The target is Diphthamide biosynthesis protein 3, from Dikarya.

Target sequence: MGAYYDEIEIEDMAWDADKGVYHYPCPCGDRFEISRKQLANYEDLATCPSCSLIIRVVYDPLDFEDEEEEEEESVSSSESDDEPFEDAMEKLTLNGSD

Starting nanobody, numbered sequentially along the chain: DVQLVESGGGLVQPGGSLRLSCAASGFTSSITDESWFRQAPGKEREFIGAIIVSRGITYYADSEKGRFTISRDNSKNTLYLQMNSLRPEDTAVYYCAAMARNYYNRNEFTYYWGQGTLVTVSS

This is the structural model for those sequences.
């Protein structure tokens, strides 16, 4: 098997604004990457550019649909004071393929 | 202090087997993964494989399938690399590494590296 598989919460990933991706360190010495566009499209597998390892990103897809595509109008301090919702989004079927 | 110490390297004939050990001590942070690397003379460092400590699941680089096996003895905090069917191209310094998450900044990690153990495969 050449694929690394783990589940990583998106809050544990680091945002890279220059590339528009979230990063997580890979045991091979590089970093896993996943873009906001991928997350908005229900893709939850982050890949490492240097090897064939992958991780699953645990996130709420609705958080990315609510933000929508950032156009010229950035959200003006959206008051991110939501109560901690009970997470009702254990969607195992997002971008998975059998 | 965090310390990783590899051992078990040495001279072995082509076609032989060798088992490397990596003893870990002094860890005060959460280790998420442990891994093996090697660096042959004149070549870049090469990832061999890793184990996810919390799940006990192993993964191998595509180039190393079938000859190398990674395992861990949790009671001894020791990572192993079993190498079979060794070839002269496997001659390298073998390193273990551990990836630990920072307790106060959950998206920050530190890699710890051993000093390496030399494996020579030659007739």

Every structure and effect described here comes from a computer prediction of the interface, not from measurement.

What does Ile52→Leu do in the binder's CDR2? The design comes out ahead in the prediction and becomes the reference, on which further substitutions are made. The starting nanobody cannot be placed reliably on the target, whereas Leu52 now makes a backbone hydrogen bond to target Tyr5 and rests against target Tyr5 and Asp6. Moving the side-chain branch away from the backbone may ease this fit.

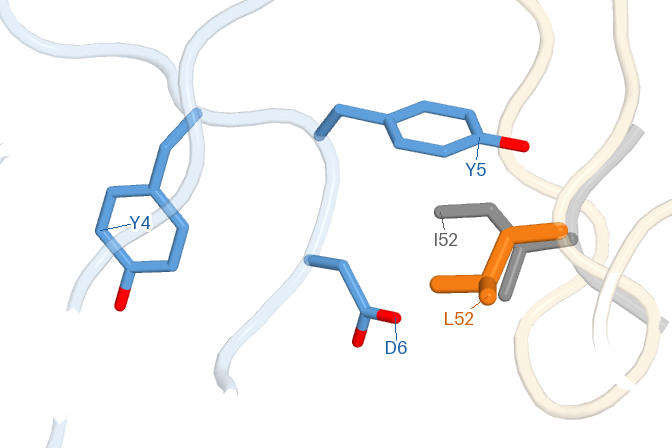
Ile52→Leu, with the old side chain in gray, the new one in orange, and target Tyr4, Tyr5 and Asp6 in blue. Dashes in these pictures mark polar contacts in a single prediction; only those that persist from model to model count as bonds in the text.

How does Met99→Ile in CDR3 fare? It ranks far higher and becomes the reference. Both side chains lie against target Pro25 and Pro27, but elsewhere binder Arg106 gains a salt bridge to target Glu9. Isoleucine is shorter and less flexible than methionine, so it may seat the loop better on the proline rings.

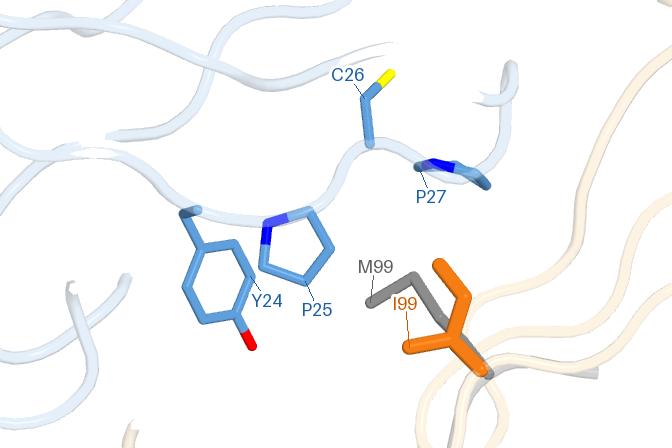
Met99→Ile beside target Tyr24, Pro25, Cys26 and Pro27.

What follows from Asp33→Thr in CDR1? Predicted binding is weaker, so Asp33 stays. Threonine keeps a hydrogen bond to target Tyr5 and contact with target Pro27, but loses aspartate's packing against that tyrosine. Binder Leu52 also loses its backbone bond to target Tyr5, and binder Tyr59 lets go of target Ser52, suggesting that the disturbance spreads into CDR2.

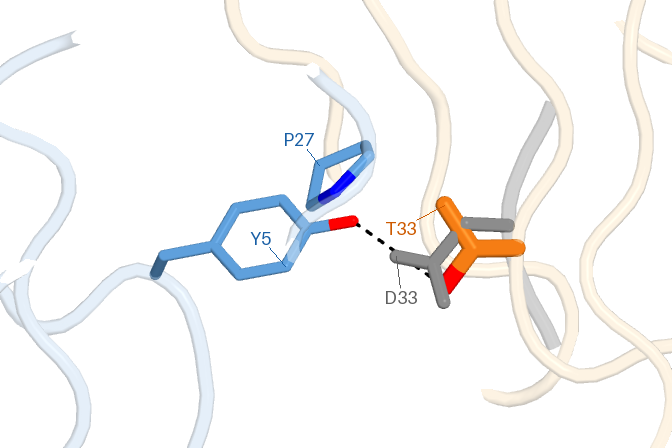
Asp33→Thr with target Tyr5 and Pro27.

Where does Asn107→Lys in CDR3 rank? It ranks lower than the reference and is set aside. Lysine touches target Asp12 and Met13 just as asparagine does, while neighboring binder Arg106 loses contact with target Glu11. A positive charge might seem suited to this acidic stretch, but it forms no new salt bridge.

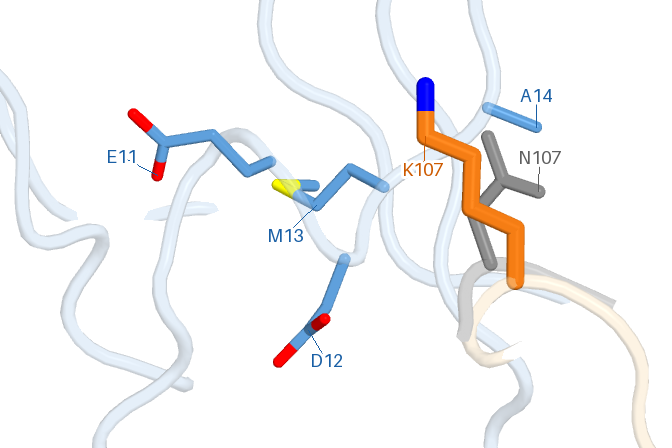
Asn107→Lys near target Glu11, Asp12, Met13 and Ala14.

What happens with Arg106→His in CDR3? The predicted effect is negative. Arginine forms salt bridges with target Glu9 and Asp12 and leans on target Glu11. Histidine holds no lasting contact, and binder Asn107 loses touch with target Met13. Shorter and mostly uncharged, histidine is probably ill equipped to span two carboxylates.

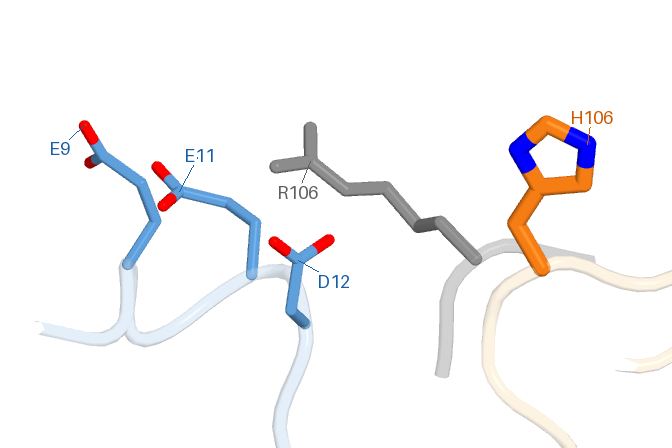
Arg106→His with target Glu9, Glu11 and Asp12.

How does Tyr59→Trp/Tyr111→Thr, in CDR2 and CDR3, compare? It comes out behind in the prediction. Binder Tyr59 lies against target Tyr5, Ser52 and Leu53 and hydrogen-bonds to the Ser52 backbone; tryptophan leaves Tyr5 and bonds to the backbone of target Cys51 instead. Binder Tyr111 covers target Pro25 and Gly29 and bonds to the backbone of target Cys26 and Asp30, all of which threonine gives up. Binder Asp62 also loses its hydrogen bond to target Ser52. Either substitution could be responsible.

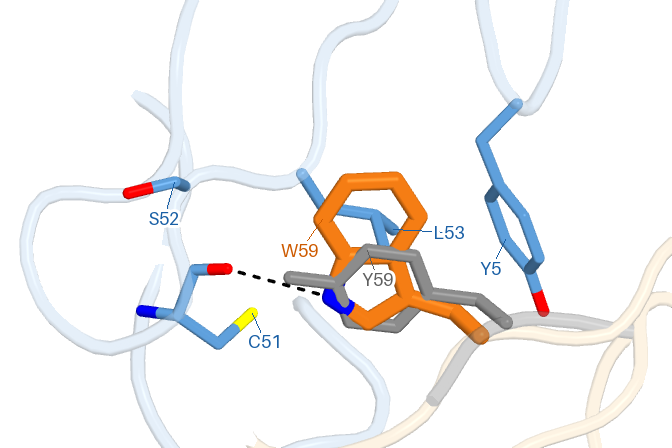
Tyr59→Trp among target Tyr5, Cys51, Ser52 and Leu53.

What is the effect of Leu52→Trp? Predicted binding is far weaker. Leucine fits against target Tyr5 and Asp6, but with tryptophan the nanobody has no dependable placement, so its contacts cannot be read. The indole ring may simply be too bulky for this site.

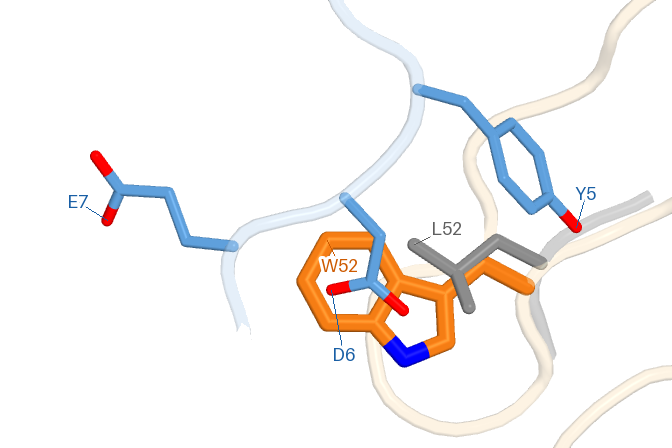
Leu52→Trp beside target Tyr5, Asp6 and Glu7.

What about Asp33→Ser? This substitution is predicted to impair binding. Serine only grazes target Tyr5 and Pro27 and lacks aspartate's hydrogen bond to the tyrosine. Binder Asp62 also loses its bond to target Ser52, and binder Ile99 slips off target Pro27. Together with the threonine result, this suggests that a small hydroxyl side chain cannot match the reach or charge of the carboxylate.

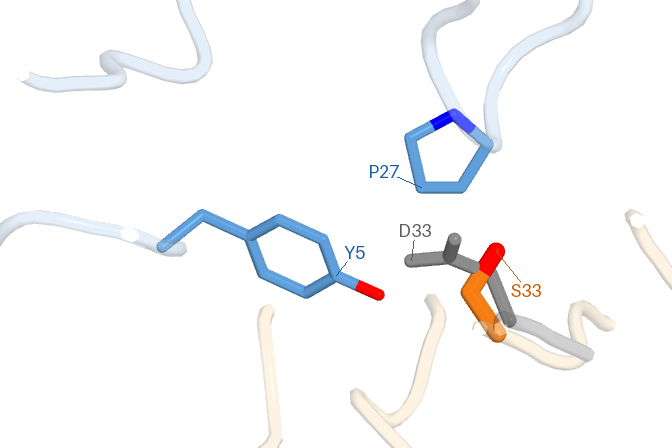
Asp33→Ser with target Tyr5 and Pro27.

How does Tyr59→Met/Arg106→Gln perform? The design ranks far lower. Methionine keeps tyrosine's contacts with target Tyr5 and Leu53 but not Ser52, and glutamine retains none of arginine's. The nanobody shifts: binder Arg101 loses its salt bridge to target Asp12, and binder Asn107 leaves target Asp12 and Met13. A new backbone bond from binder Ile51 to target Tyr5 and packing of binder Tyr111 against target Cys26 apparently fail to compensate. The lost charge pairs are a plausible cause, though this design does not separate the two substitutions.

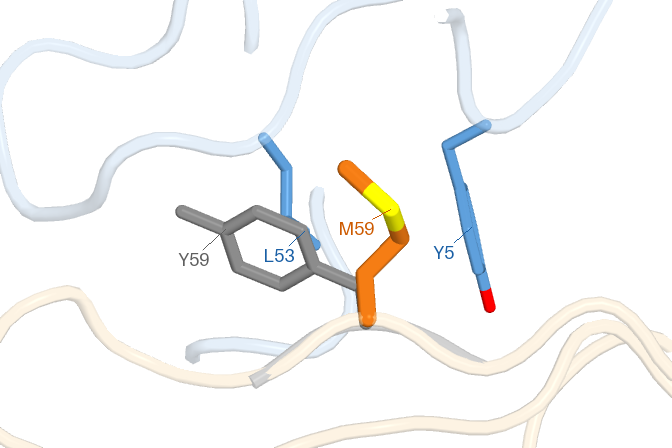
Tyr59→Met near target Tyr5 and Leu53, with the old binder laid onto the new pose.

What does Tyr59→Ile do on its own? Predicted binding is about the same, and the reference keeps Tyr59. The nanobody again moves, with isoleucine touching target Tyr5 and Leu53 while the packing and hydrogen bond at target Ser52 disappear. That bond therefore seems dispensable when a suitable hydrophobic side chain fills the position.

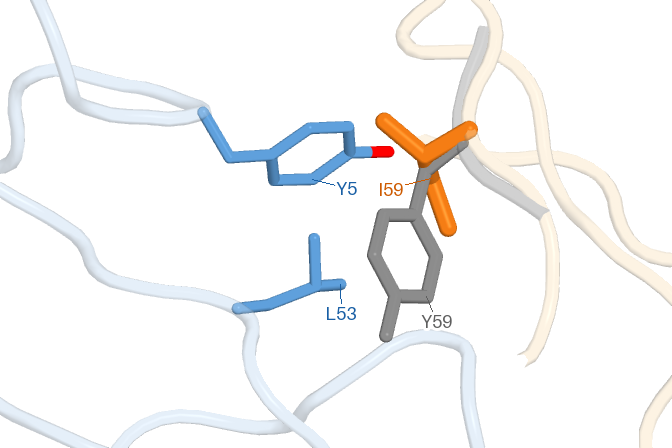
Tyr59→Ile near target Tyr5 and Leu53, with the old binder superposed on the new pose.

How does the prediction respond to Arg106→Lys? The effect is strongly negative. Lysine preserves the salt bridge to target Asp12 but loses the one to target Glu9, along with the contact at target Glu11. Positive charge alone appears insufficient: arginine's broad guanidinium group can probably engage two acidic partners where lysine's single amine manages one.

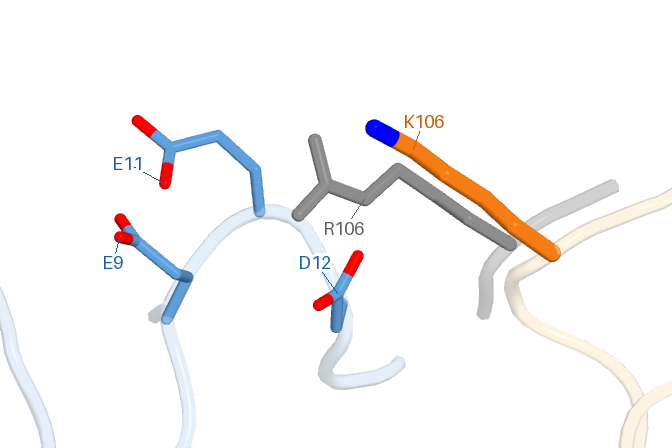
Arg106→Lys with target Glu9, Glu11 and Asp12.

What comes of Ile99→Gly? It comes out far behind in the prediction. Glycine removes the side chain that sits on target Pro25 and Pro27, and the complex no longer has a trustworthy arrangement. Lost hydrophobic contact and a more flexible CDR3 backbone could both contribute.

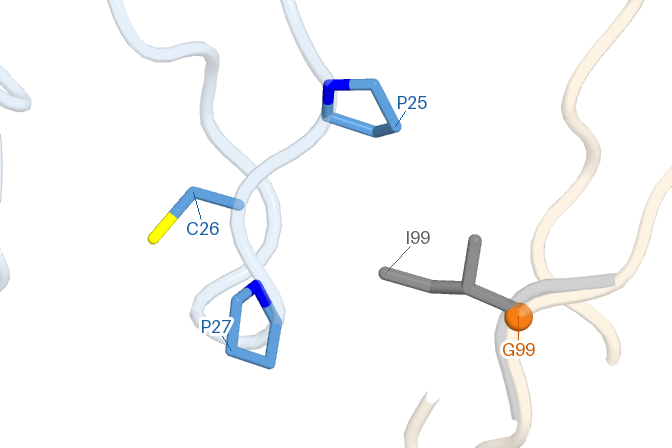
Ile99→Gly beside target Pro25, Cys26 and Pro27, with the variant laid onto the earlier design's pose.

Where does Phe109→Tyr in CDR3 land? It ranks lower than the reference. Phenylalanine contacts target Tyr24 and Pro25, and of these tyrosine keeps only the proline. The added hydroxyl may be awkward to accommodate on this largely nonpolar patch, nudging the ring away from target Tyr24.

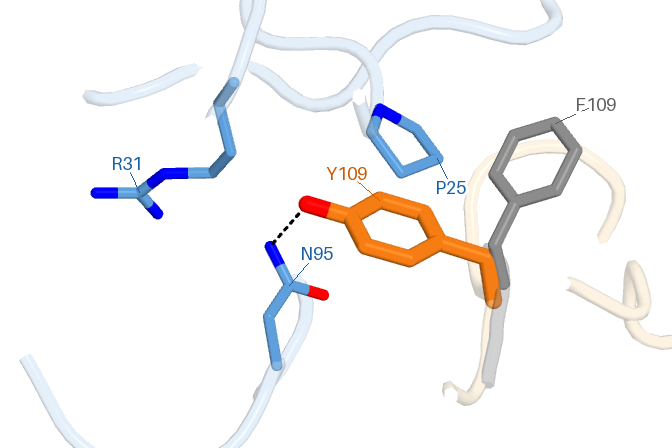
Phe109→Tyr with target Pro25, Arg31 and Asn95, the old binder laid onto the new pose.

What results from Leu52→Asn/Arg106→Lys? Predicted binding is much weaker. Asparagine keeps leucine's backbone bond and packing at target Tyr5, and trades packing on target Asp6 for a hydrogen bond. Nearby, binder Ile51 gains a backbone bond to target Tyr5 and binder Arg55 settles against target Asp6. However, Lys106 merely brushes target Asp12 in place of arginine's two salt bridges, and binder Asn107 loses target Met13. Since Arg106→Lys alone already ranks far lower, the result says little about Asn52.

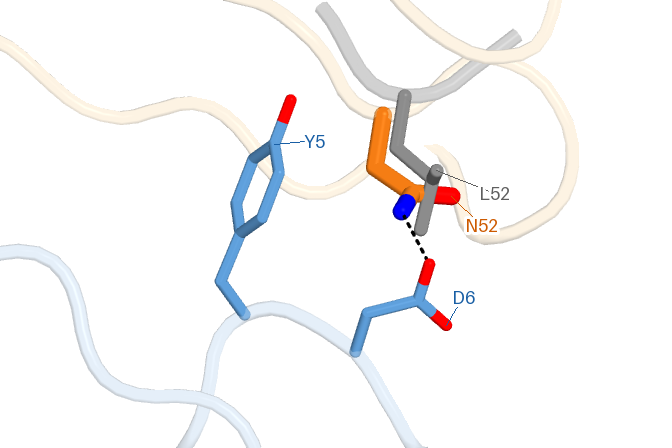
Leu52→Asn beside target Tyr5 and Asp6.

How does the CDR3 pair Arg101→Asn/Phe109→Trp fare? It is predicted to impair binding. Tryptophan keeps phenylalanine's contacts with target Tyr24 and Pro25 and extends to target Asp12, Met13 and Ala14. Asparagine forfeits arginine's salt bridge to target Asp12 and finds no steady partner, while binder Asn107 loses target Met13. The broader packing may fail to repay the lost charge pair, but neither substitution is tested alone.

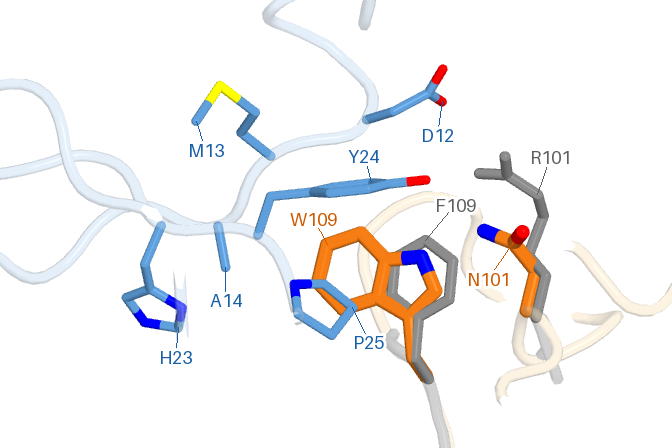
Arg101→Asn/Phe109→Trp with target Asp12, Met13, Ala14, His23, Tyr24 and Pro25.

And Arg106→Asn? The design ranks far lower. Short, neutral asparagine keeps none of arginine's contacts with target Glu9, Glu11 and Asp12, and binder Asn107 comes away from target Asp12 and Met13. Arginine thus seems to help hold its neighbor in place as well as forming its own salt bridges.

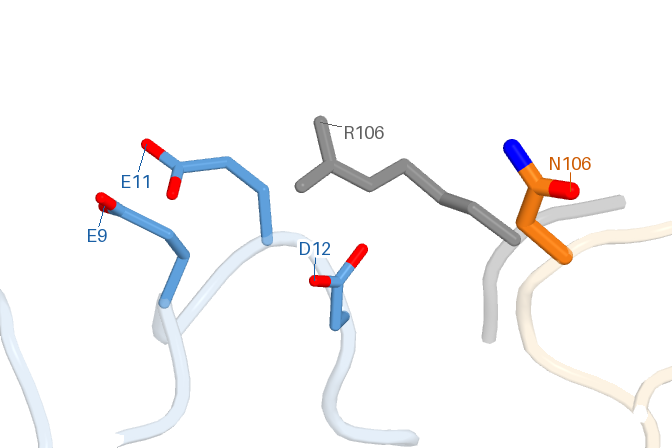
Arg106→Asn with target Glu9, Glu11 and Asp12.

What does Tyr103→Pro/Tyr111→Trp do in CDR3? It is predicted to improve binding, and both substitutions enter the reference. Binder position 103 has no persistent target contact before or after. At binder position 111, tryptophan stays on target Gly29, exchanges target Pro25 for Pro27, and drops tyrosine's hydrogen bonds to the backbone of target Cys26 and Asp30. The larger ring may suit this proline and glycine surface, and Pro103 may stiffen the binder's loop, but the credit cannot be assigned to either.

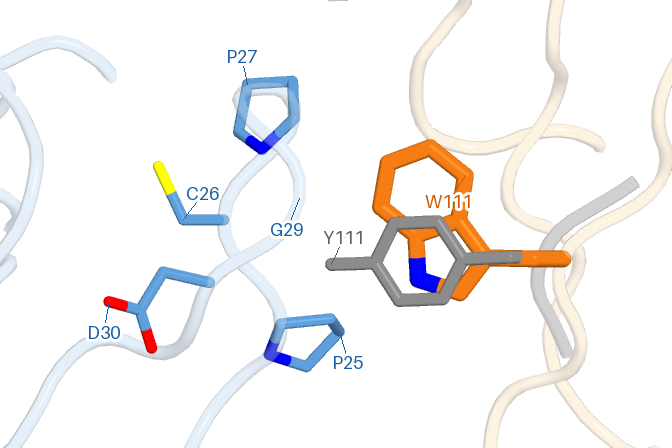
Tyr111→Trp among target Pro25, Cys26, Pro27, Gly29 and Asp30.

How does Arg55→Lys/Asn107→Lys compare with this reference? The two come out about level in the prediction, and the reference is unchanged. In CDR2, either residue at position 55 only skims target Asp6. Lys107 keeps asparagine's contacts with target Asp12 and Met13, swaps target Ala14 for Glu11, and hydrogen-bonds to the Met13 backbone. Asn107→Lys alone ranks lower in the earlier background, and the difference could reflect either Lys55 or the altered CDR3.

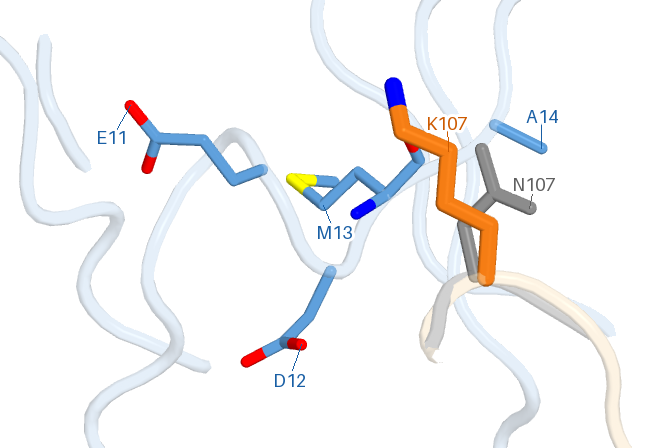
Asn107→Lys alongside target Glu11, Asp12, Met13 and Ala14.

What happens with Arg55→Tyr/Ile99→Val? The predicted effect is negative, and neither substitution is kept. Tyrosine, like arginine, hardly reaches target Asp6. Valine holds target Pro25 but loses Pro27. Binder Trp111 gains contact with target Cys26, while binder Ile57 leaves target Tyr5 and binder Tyr59 loses its bond to the backbone of target Ser52. Valine may be too short to cover both prolines, although a contribution from Tyr55 cannot be excluded.

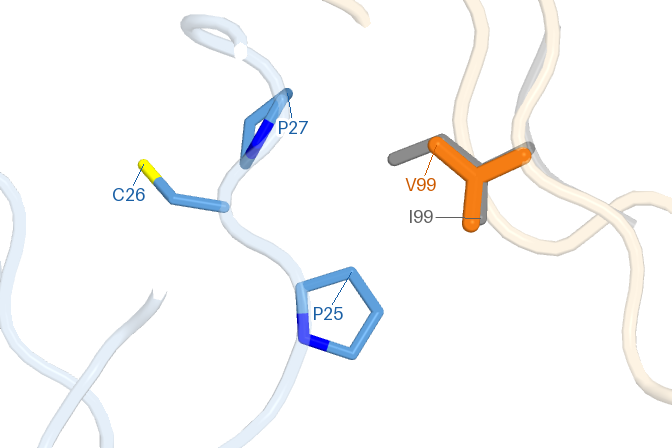
Ile99→Val beside target Pro25, Cys26 and Pro27.

The best design of the series carries Ile52→Leu/Met99→Ile/Tyr103→Pro/Tyr111→Trp. It ranks far higher than the starting nanobody, and its interface is predicted with confidence.

Its sequence: DVQLVESGGGLVQPGGSLRLSCAASGFTSSITDESWFRQAPGKEREFIGAILVSRGITYYADSEKGRFTISRDNSKNTLYLQMNSLRPEDTAVYYCAAIARNPYNRNEFTWYWGQGTLVTVSS

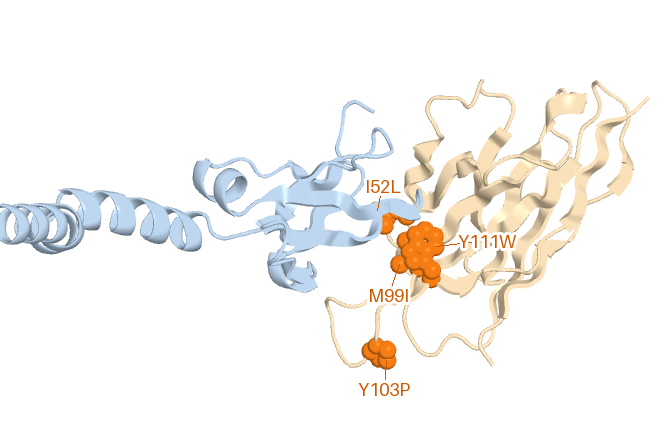
The whole final complex, with the target in pale blue, the binder in pale orange, and side chains that differ from the start as orange spheres.

The predictions favor a binder that covers the target's Tyr24 to Gly29 stretch with well-fitted nonpolar side chains. Binder Ile99 spans target Pro25 and Pro27 and ranks far above methionine or glycine. Binder Phe109 and Trp111 flank it, although the evidence for Trp111 comes only together with Pro103. Binder Phe37, Phe47 and Ala50 complete the packing around target Pro27 and Cys28, and binder Ser35 bonds to the Pro27 backbone; these four positions are not varied.

At the target's acidic patch, the predictions favor arginine at binder position 106, bridging target Glu9 and Asp12, with binder Arg101 also pairing with Asp12 and binder Asn107 lying alongside. Around target Tyr5, they favor a hydrogen-bonding aspartate at binder position 33 and a medium-sized leucine at 52. Binder position 59 accepts tyrosine or isoleucine against target Leu53, close to where binder Asp62 bonds to target Ser52.

The binder changes to avoid, by these predictions, are replacing Arg106, even with lysine, stripping the side chain from position 99, placing tryptophan at 52, using serine or threonine at 33, and adding a hydroxyl to Phe109.